Researcher: The target is an ABM domain-containing protein from Pseudomonadota. Its site spans helices, strands and a loop, and the binder is a nanobody, numbered sequentially along its chain.

Target: MTAPITVIAQIKLAKGKTEKDLLTASDAFEVGFASKQPGILRRELVRKPDGTYLDVVKFRSANDMDVVIEKEKTSEICHAFFSVMDMTDEEFEVCQSLKTYE

Starting binder: QLQLVESGGGLVQAGGSMRLSCAASGSVIYYAEGWHRQAPGKQRELVAAIRFELTYYDDSVKGRFTISRDNTKNTVYLQMNSLKVEDTAVYYCARKAVSGGEPYTYWGQGTQVTVSS

Here is the predicted structure of the unmutated complex.
Amino acid sequence: MTAPITVIAQIKLAKGKTEKDLLTASDAFEVGFASKQPGILRRELVRKPDGTYLDVVKFRSANDMDVVIEKEKTSEICHAFFSVMDMTDEEFEVCQSLKTYE
Amino acid sequence: QLQLVESGGGLVQAGGSMRLSCAASGSVIYYAEGWHRQAPGKQRELVAAIRFELTYYDDSVKGRFTISRDNTKNTVYLQMNSLKVEDTAVYYCARKAVSGGEPYTYWGQGTQVTVSS
Repeated sequence: MTAPITVIAQIKLAKGKTEKDLLTASDAFEVGFASKQPGILRRELVRKPDGTYLDVVKFRSANDMDVVIEKEKTSEICHAFFSVMDMTDEEFEVCQSLKTYE
Repeated sequence: QLQLVESGGGLVQAGGSMRLSCAASGSVIYYAEGWHRQAPGKQRELVAAIRFELTYYDDSVKGRFTISRDNTKNTVYLQMNSLKVEDTAVYYCARKAVSGGEPYTYWGQGTQVTVSS
């Protein structure tokens, strides 16, 4: 059994999109896609001081992240979520999850 | 090991058209693709990118270039129309992948596009 990972994905708004657009799309993505993925344990969408965003996602394992990425390729719901983002500056860091306190 | 095979470059007259192709191995999960170019004496610049159905184009090529993807062939294309001399550059395919949770960007070796007046 592989250890959980935490992915920190940078989000910048696409031209003409607002934070309200992002929050609306994120809600739809959560309901229609993310909450249905057993490999996604937690998501937290945050705004940085510079006005850009991070989507902080805990995956059950690295292999579960791979599964989710593959499913995103054919998901219209994911497509709509990513349409509010500037994809030219997409970057994410993959971290080992050490402890989570709730 | 990812191996990107770029093809389609060469010499073309201004006003002409050309399509670049970038084929890749099927075992890697790709989530984003793009074309960059580097003209002599300039820095490599992003020309076009695609993720799912979402596309980006640099202003200098908007309306003339179209990026597309054929998932059945694991291939990304750049259709270049109304070519100008300033489009002369080495064009590089870039594809972003994940394997075992690790993100990585794979680059092609580059293909020369030369637009003559």

Modeller: Every structure and binding outcome here is a computational prediction, not an assay result.

Researcher: How does a binder with tryptophan in place of Val98, aspartate in place of Ser99 and alanine in place of Gly101 stack up against the start?

Modeller: Behind it in predicted binding, so the start remains the baseline. Originally, Val98 rests against target Met65 and Ile69, and Gly101's backbone hydrogen-bonds to target Asp66. The variant has no reliable pose, leaving the cause open.

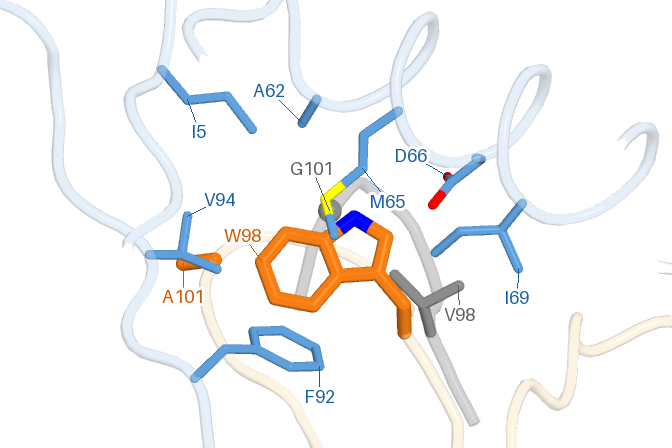
Tryptophan in place of Val98 and alanine in place of Gly101 near target Met65, Asp66 and Ile69, with old side chains gray, new orange and target residues blue. The close-ups each come from a single predicted structure, whose polar contacts are dashed; the discussion ignores those that don't recur across predictions.

Researcher: What do isoleucine in place of both Leu54 and Lys96, and glycine in place of Val98, do to binding?

Modeller: They weaken predicted binding. In the baseline, Leu54 touches target Phe82 and Ser83, and Lys96 hydrogen-bonds to target Glu90's backbone. The new contacts are too uncertain to describe.

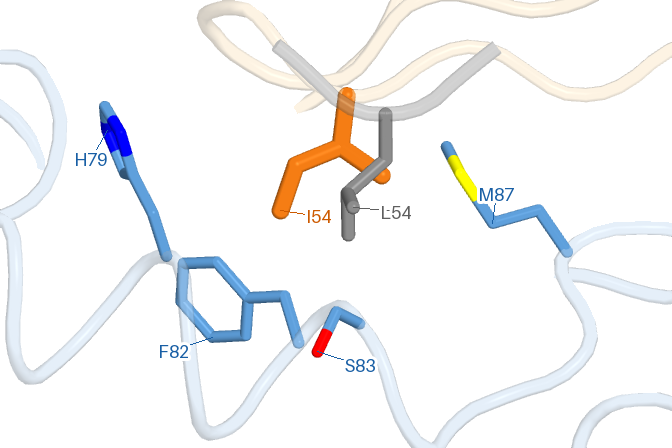
Isoleucine in place of Leu54, near target Phe82 and Ser83.

Researcher: Would serine in place of Arg51, with tyrosine in place of both Phe52 and Ser99, be expected to raise or lower binding?

Modeller: Lower it, most likely. No dependable pose emerges, but serine cannot reproduce Arg51's salt bridges to target Glu72 and Glu90, which may contribute.

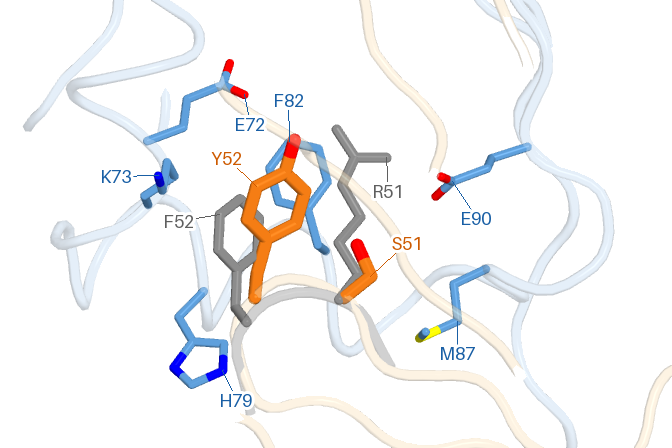
Serine in place of Arg51 and tyrosine in place of Phe52, overlaid on the earlier pose near target Glu72, His79 and Glu90.

Researcher: Does serine in place of Phe52 leave binding intact?

Modeller: Yes, essentially untouched in the prediction, and the baseline stays. Phe52 lies against target Glu72, Lys73, His79 and Phe82. Serine keeps the Phe82 contact and adds a backbone hydrogen bond to His79, perhaps offsetting the lost ring.

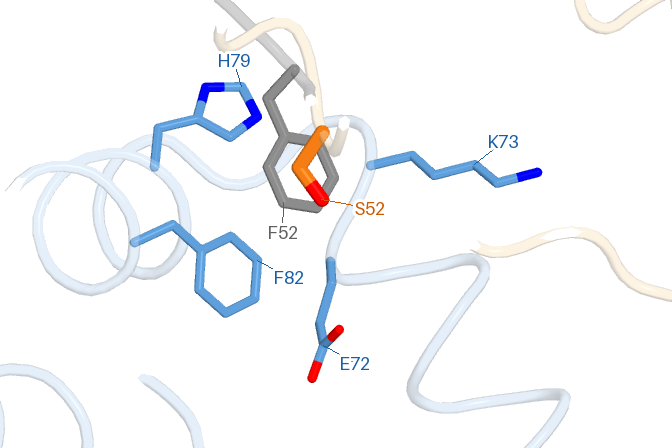
Serine in place of Phe52, near target His79 and Phe82.

Researcher: Should I prioritize isoleucine in place of Leu54 with glycine in place of Val98?

Modeller: No, predicted binding falls, even with binder Lys96 retained. The variant cannot be placed reliably. Glycine removes the side chain meeting target Met65 and Ile69, while isoleucine branches differently beside target Phe82; either could matter.

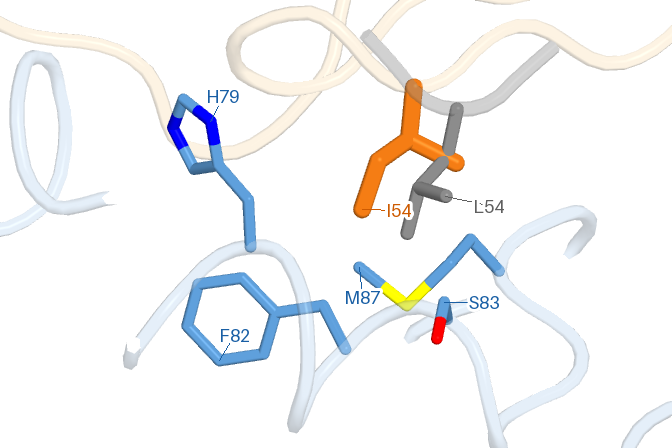
Isoleucine in place of Leu54, near target His79, Phe82 and Ser83.

Researcher: How does leucine in place of Arg51 compare with the baseline?

Modeller: It falls behind in predicted binding and has no trustworthy pose. Leucine offers hydrophobic bulk without charge, suggesting that arginine's pairing with the target's glutamates matters.

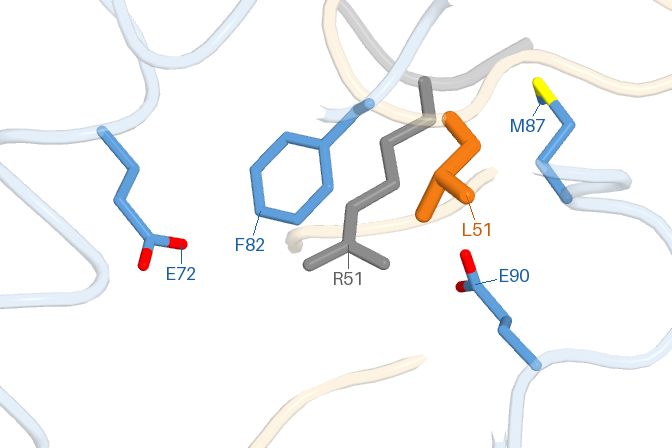
Leucine in place of Arg51, overlaid on the earlier pose near target Glu72 and Glu90.

Researcher: What does isoleucine in place of Pro103 do?

Modeller: It greatly strengthens predicted binding and becomes the baseline. This CDR3 position keeps touching target Phe92 and trades Val94 for Met65, while binder Glu53 gains a hydrogen bond to target His79. A hydrophobic side chain without proline's backbone constraint may fit this nonpolar patch better.

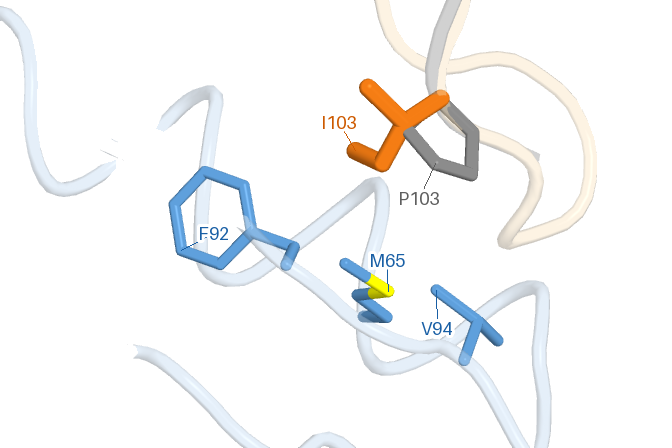
Isoleucine in place of Pro103, near target Met65, Phe92 and Val94.

Researcher: Would glutamine in place of Ala32, valine in place of Leu54 and alanine in place of Ile103 raise or lower binding?

Modeller: Lower it, by prediction. Gln32 and Val54 reach target Met87, but Ala103 loses target Met65, and binder Glu53 loses its hydrogen bond. The smaller hydrophobic side chains may be responsible, though this trial isolates neither.

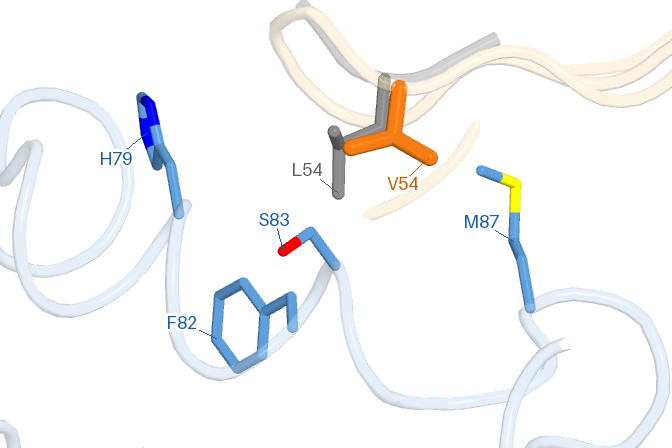
Valine in place of Leu54, near target Phe82, Ser83 and Met87.

Researcher: Do leucine in place of Ile29, valine in place of Leu54 and arginine in place of Lys96 leave binding intact?

Modeller: No, they impair modelled binding. Arg96 hydrogen-bonds to target Glu90's backbone and Val54 adds target His79. However, Leu29 shifts from target Asp66 toward Ile69 and Lys73, and binder Tyr30 loses its backbone bond to Lys73. Disturbing CDR1 may outweigh the gains.

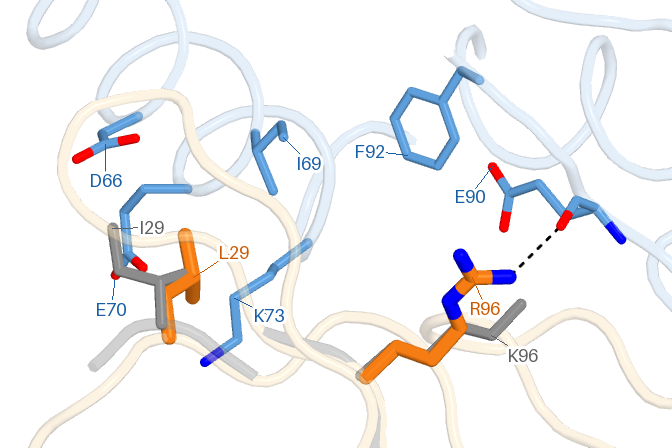
Leucine in place of Ile29 and arginine in place of Lys96, near target Asp66, Lys73 and Glu90.

Researcher: Should I prioritize histidine in place of Phe52?

Modeller: No, computed binding falls. Histidine leaves target Glu72, Lys73 and His79 and hydrogen-bonds to target Glu90, which loses its salt bridge with binder Arg51. That looks like a poor exchange.

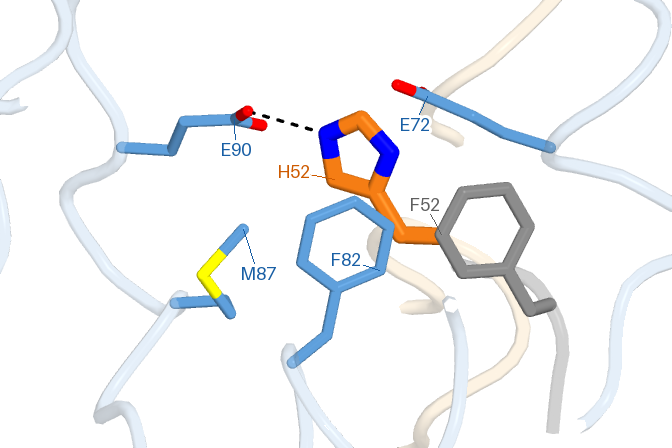
Histidine in place of Phe52 near target Phe82 and Glu90, with the old binder overlaid on the new pose.

Researcher: How do asparagine in place of Tyr30, aspartate in place of Phe52 and tyrosine in place of Glu53 stack up?

Modeller: Far behind the baseline in predicted binding. Asn30 and Tyr53 preserve their predecessors' contacts. Asp52 hydrogen-bonds to target His79 but loses Glu72 and Phe82. Since serine is tolerated here, negative charge near target Glu72 is a plausible, unisolated cause.

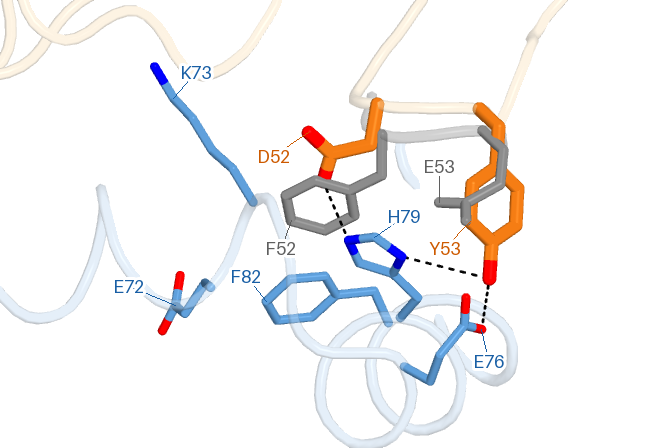
Aspartate in place of Phe52 and tyrosine in place of Glu53, near target Glu72, His79 and Phe82.

Researcher: What do glutamate in place of Tyr30 and glutamine in place of Ala32 do?

Modeller: They strengthen predicted binding, and both CDR1 replacements join the baseline. Glu30 keeps the backbone bond to target Lys73 and may complement its charge. Gln32 reaches target Met87, where alanine makes no steady contact. Either could supply the gain.

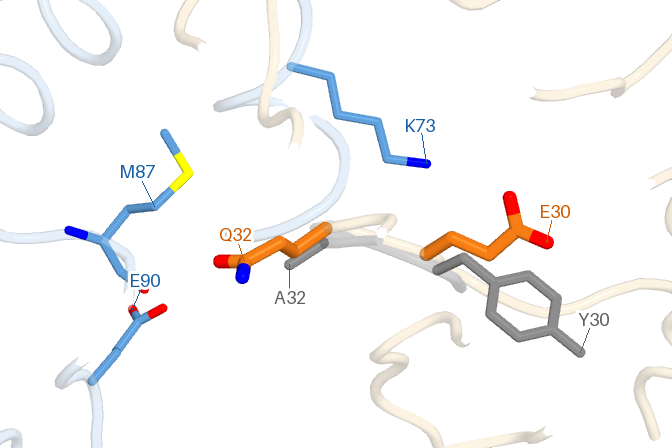
Glutamate in place of Tyr30 and glutamine in place of Ala32, near target Lys73, Met87 and Glu90.

Researcher: Would valine in place of Gly100 be expected to raise or lower binding?

Modeller: Neither, most likely, so the baseline keeps glycine. The hydrogen bond to target Asp66 persists, presumably because it comes from the binder's backbone.

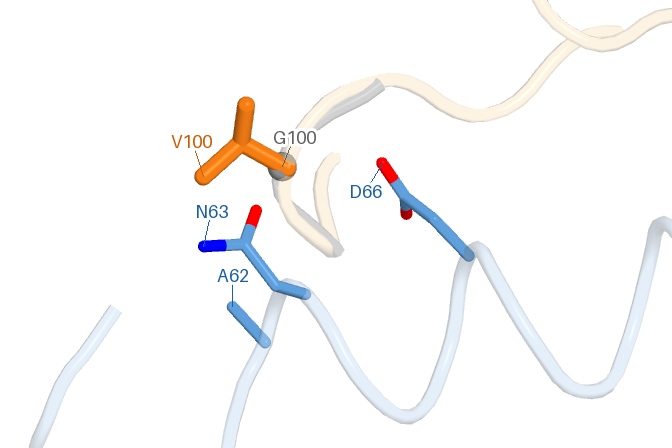
Valine in place of Gly100, near target Ala62, Asn63 and Asp66.

Researcher: Does methionine in place of Ile103 leave binding intact?

Modeller: Yes, predicted binding is essentially unchanged, and isoleucine stays. Both touch target Phe92. Although binder Tyr31 and Val98 lose some contact, another sizeable hydrophobic residue apparently serves here.

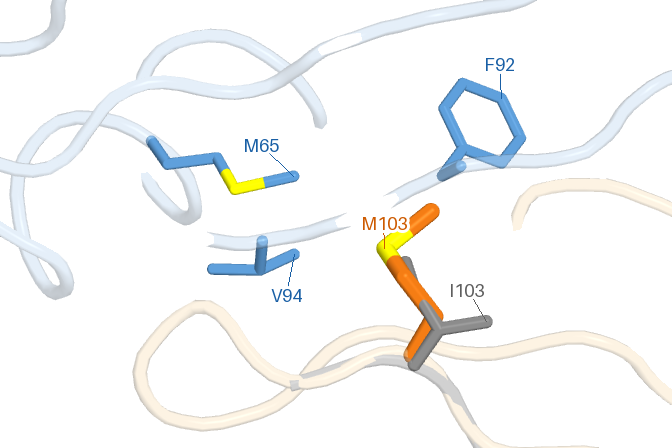
Methionine in place of Ile103, near target Met65, Phe92 and Val94.

Researcher: Should I prioritize tryptophan in place of Phe52, glycine in place of Tyr56 and asparagine in place of Ser99?

Modeller: Yes, predicted binding rises, and all three enter the baseline. Trp52 offers a larger ring to the same target residues, Gly56 largely withdraws from target Met87 and Thr88, and Asn99 only grazes target Asp66. Binder Gln32 gains a hydrogen bond to target Glu90, while binder Ala49 and Ile103 reach target Met87 and Val94, respectively. The interface may settle more closely, but no single replacement can take credit.

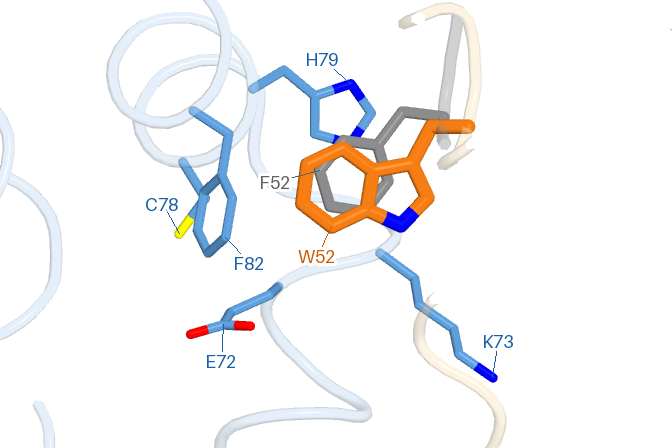
Tryptophan in place of Phe52, near target Glu72, Lys73, His79 and Phe82.

Researcher: How does phenylalanine in place of Ile29, with leucine in place of Val98, compare?

Modeller: It trails the baseline in predicted binding. Both positions lose target Asp66, and binder Gln32 loses its hydrogen bond to target Met87's backbone. The extra bulk may shift the binder along the helix.

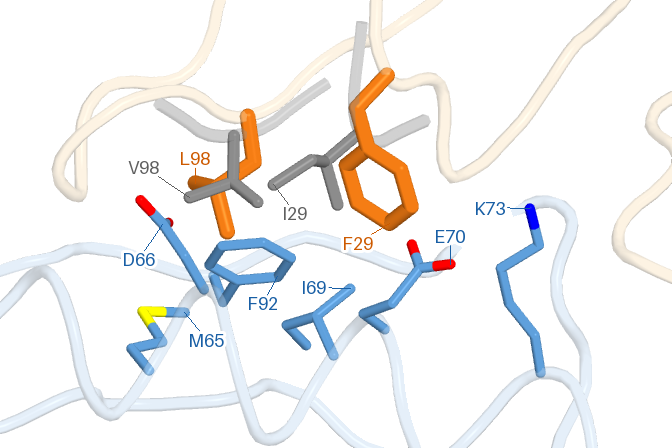
Phenylalanine in place of Ile29 and leucine in place of Val98, near target Met65, Asp66 and Ile69.

Researcher: What does valine in place of Tyr31 do?

Modeller: Nothing notable; predicted binding holds steady, and tyrosine stays. Valine keeps target Phe92 and adds Ile69, so a ring seems unnecessary here.

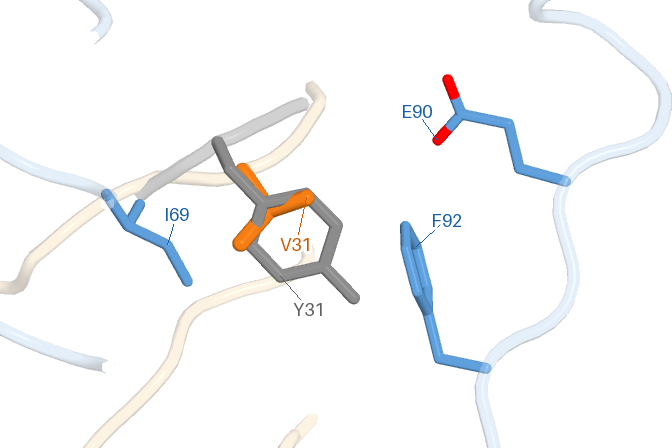
Valine in place of Tyr31, near target Ile69 and Phe92.

Researcher: Would tryptophan in place of Leu54 and leucine in place of Thr55 raise or lower binding?

Modeller: They are expected to lower it. Trp54 abandons target Phe82 and Ser83 for the stretch from Met85 to Thr88, while Leu55 makes no steady contact. Binder Gln32 and Glu53 lose hydrogen bonds to target Glu90 and His79, possibly because the large ring displaces its neighbours.

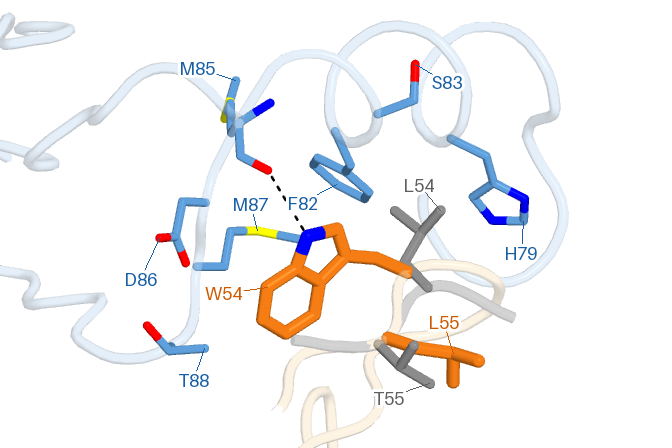
Tryptophan in place of Leu54 and leucine in place of Thr55, near target Phe82, Met85 and Met87.

Researcher: Which design is best overall?

Modeller: The one carrying Glu30, Gln32, Trp52, Gly56, Asn99 and Ile103. Its predicted binding is far better than the start's, and its interface is modelled with confidence.

Final binder: QLQLVESGGGLVQAGGSMRLSCAASGSVIEYQEGWHRQAPGKQRELVAAIRWELTGYDDSVKGRFTISRDNTKNTVYLQMNSLKVEDTAVYYCARKAVNGGEIYTYWGQGTQVTVSS

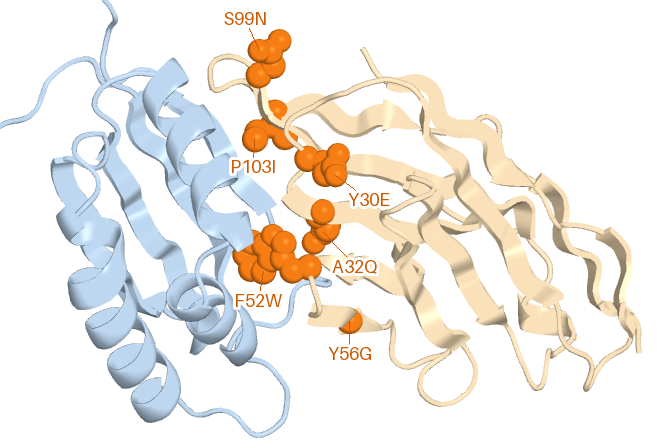
The whole final complex, with the target pale blue, the binder pale orange and side chains that differ from the start as orange spheres.

Researcher: What does this target want from a binder?

Modeller: In CDR3, the predictions favor isoleucine or methionine at 103 against target Phe92, valine at 98 against target Met65 and Ile69, and backbone hydrogen bonds from 100 and 101 to target Asp66. In CDR2, they favor Arg51 paired with target Glu90, Glu53 bonded to target His79, and Leu54 on target Phe82. Binder Trp52, Glu30 and Gln32 are favored too, though their support comes only from combinations. Binder positions 31 and 100 tolerate valine.

They argue against removing the binder's charge at 51, placing histidine at 52 or keeping proline at 103. Combined replacements also suggest, less firmly, avoiding aspartate at 52, alanine at 103, and changes to the size or branching of binder Ile29, Leu54 and Val98.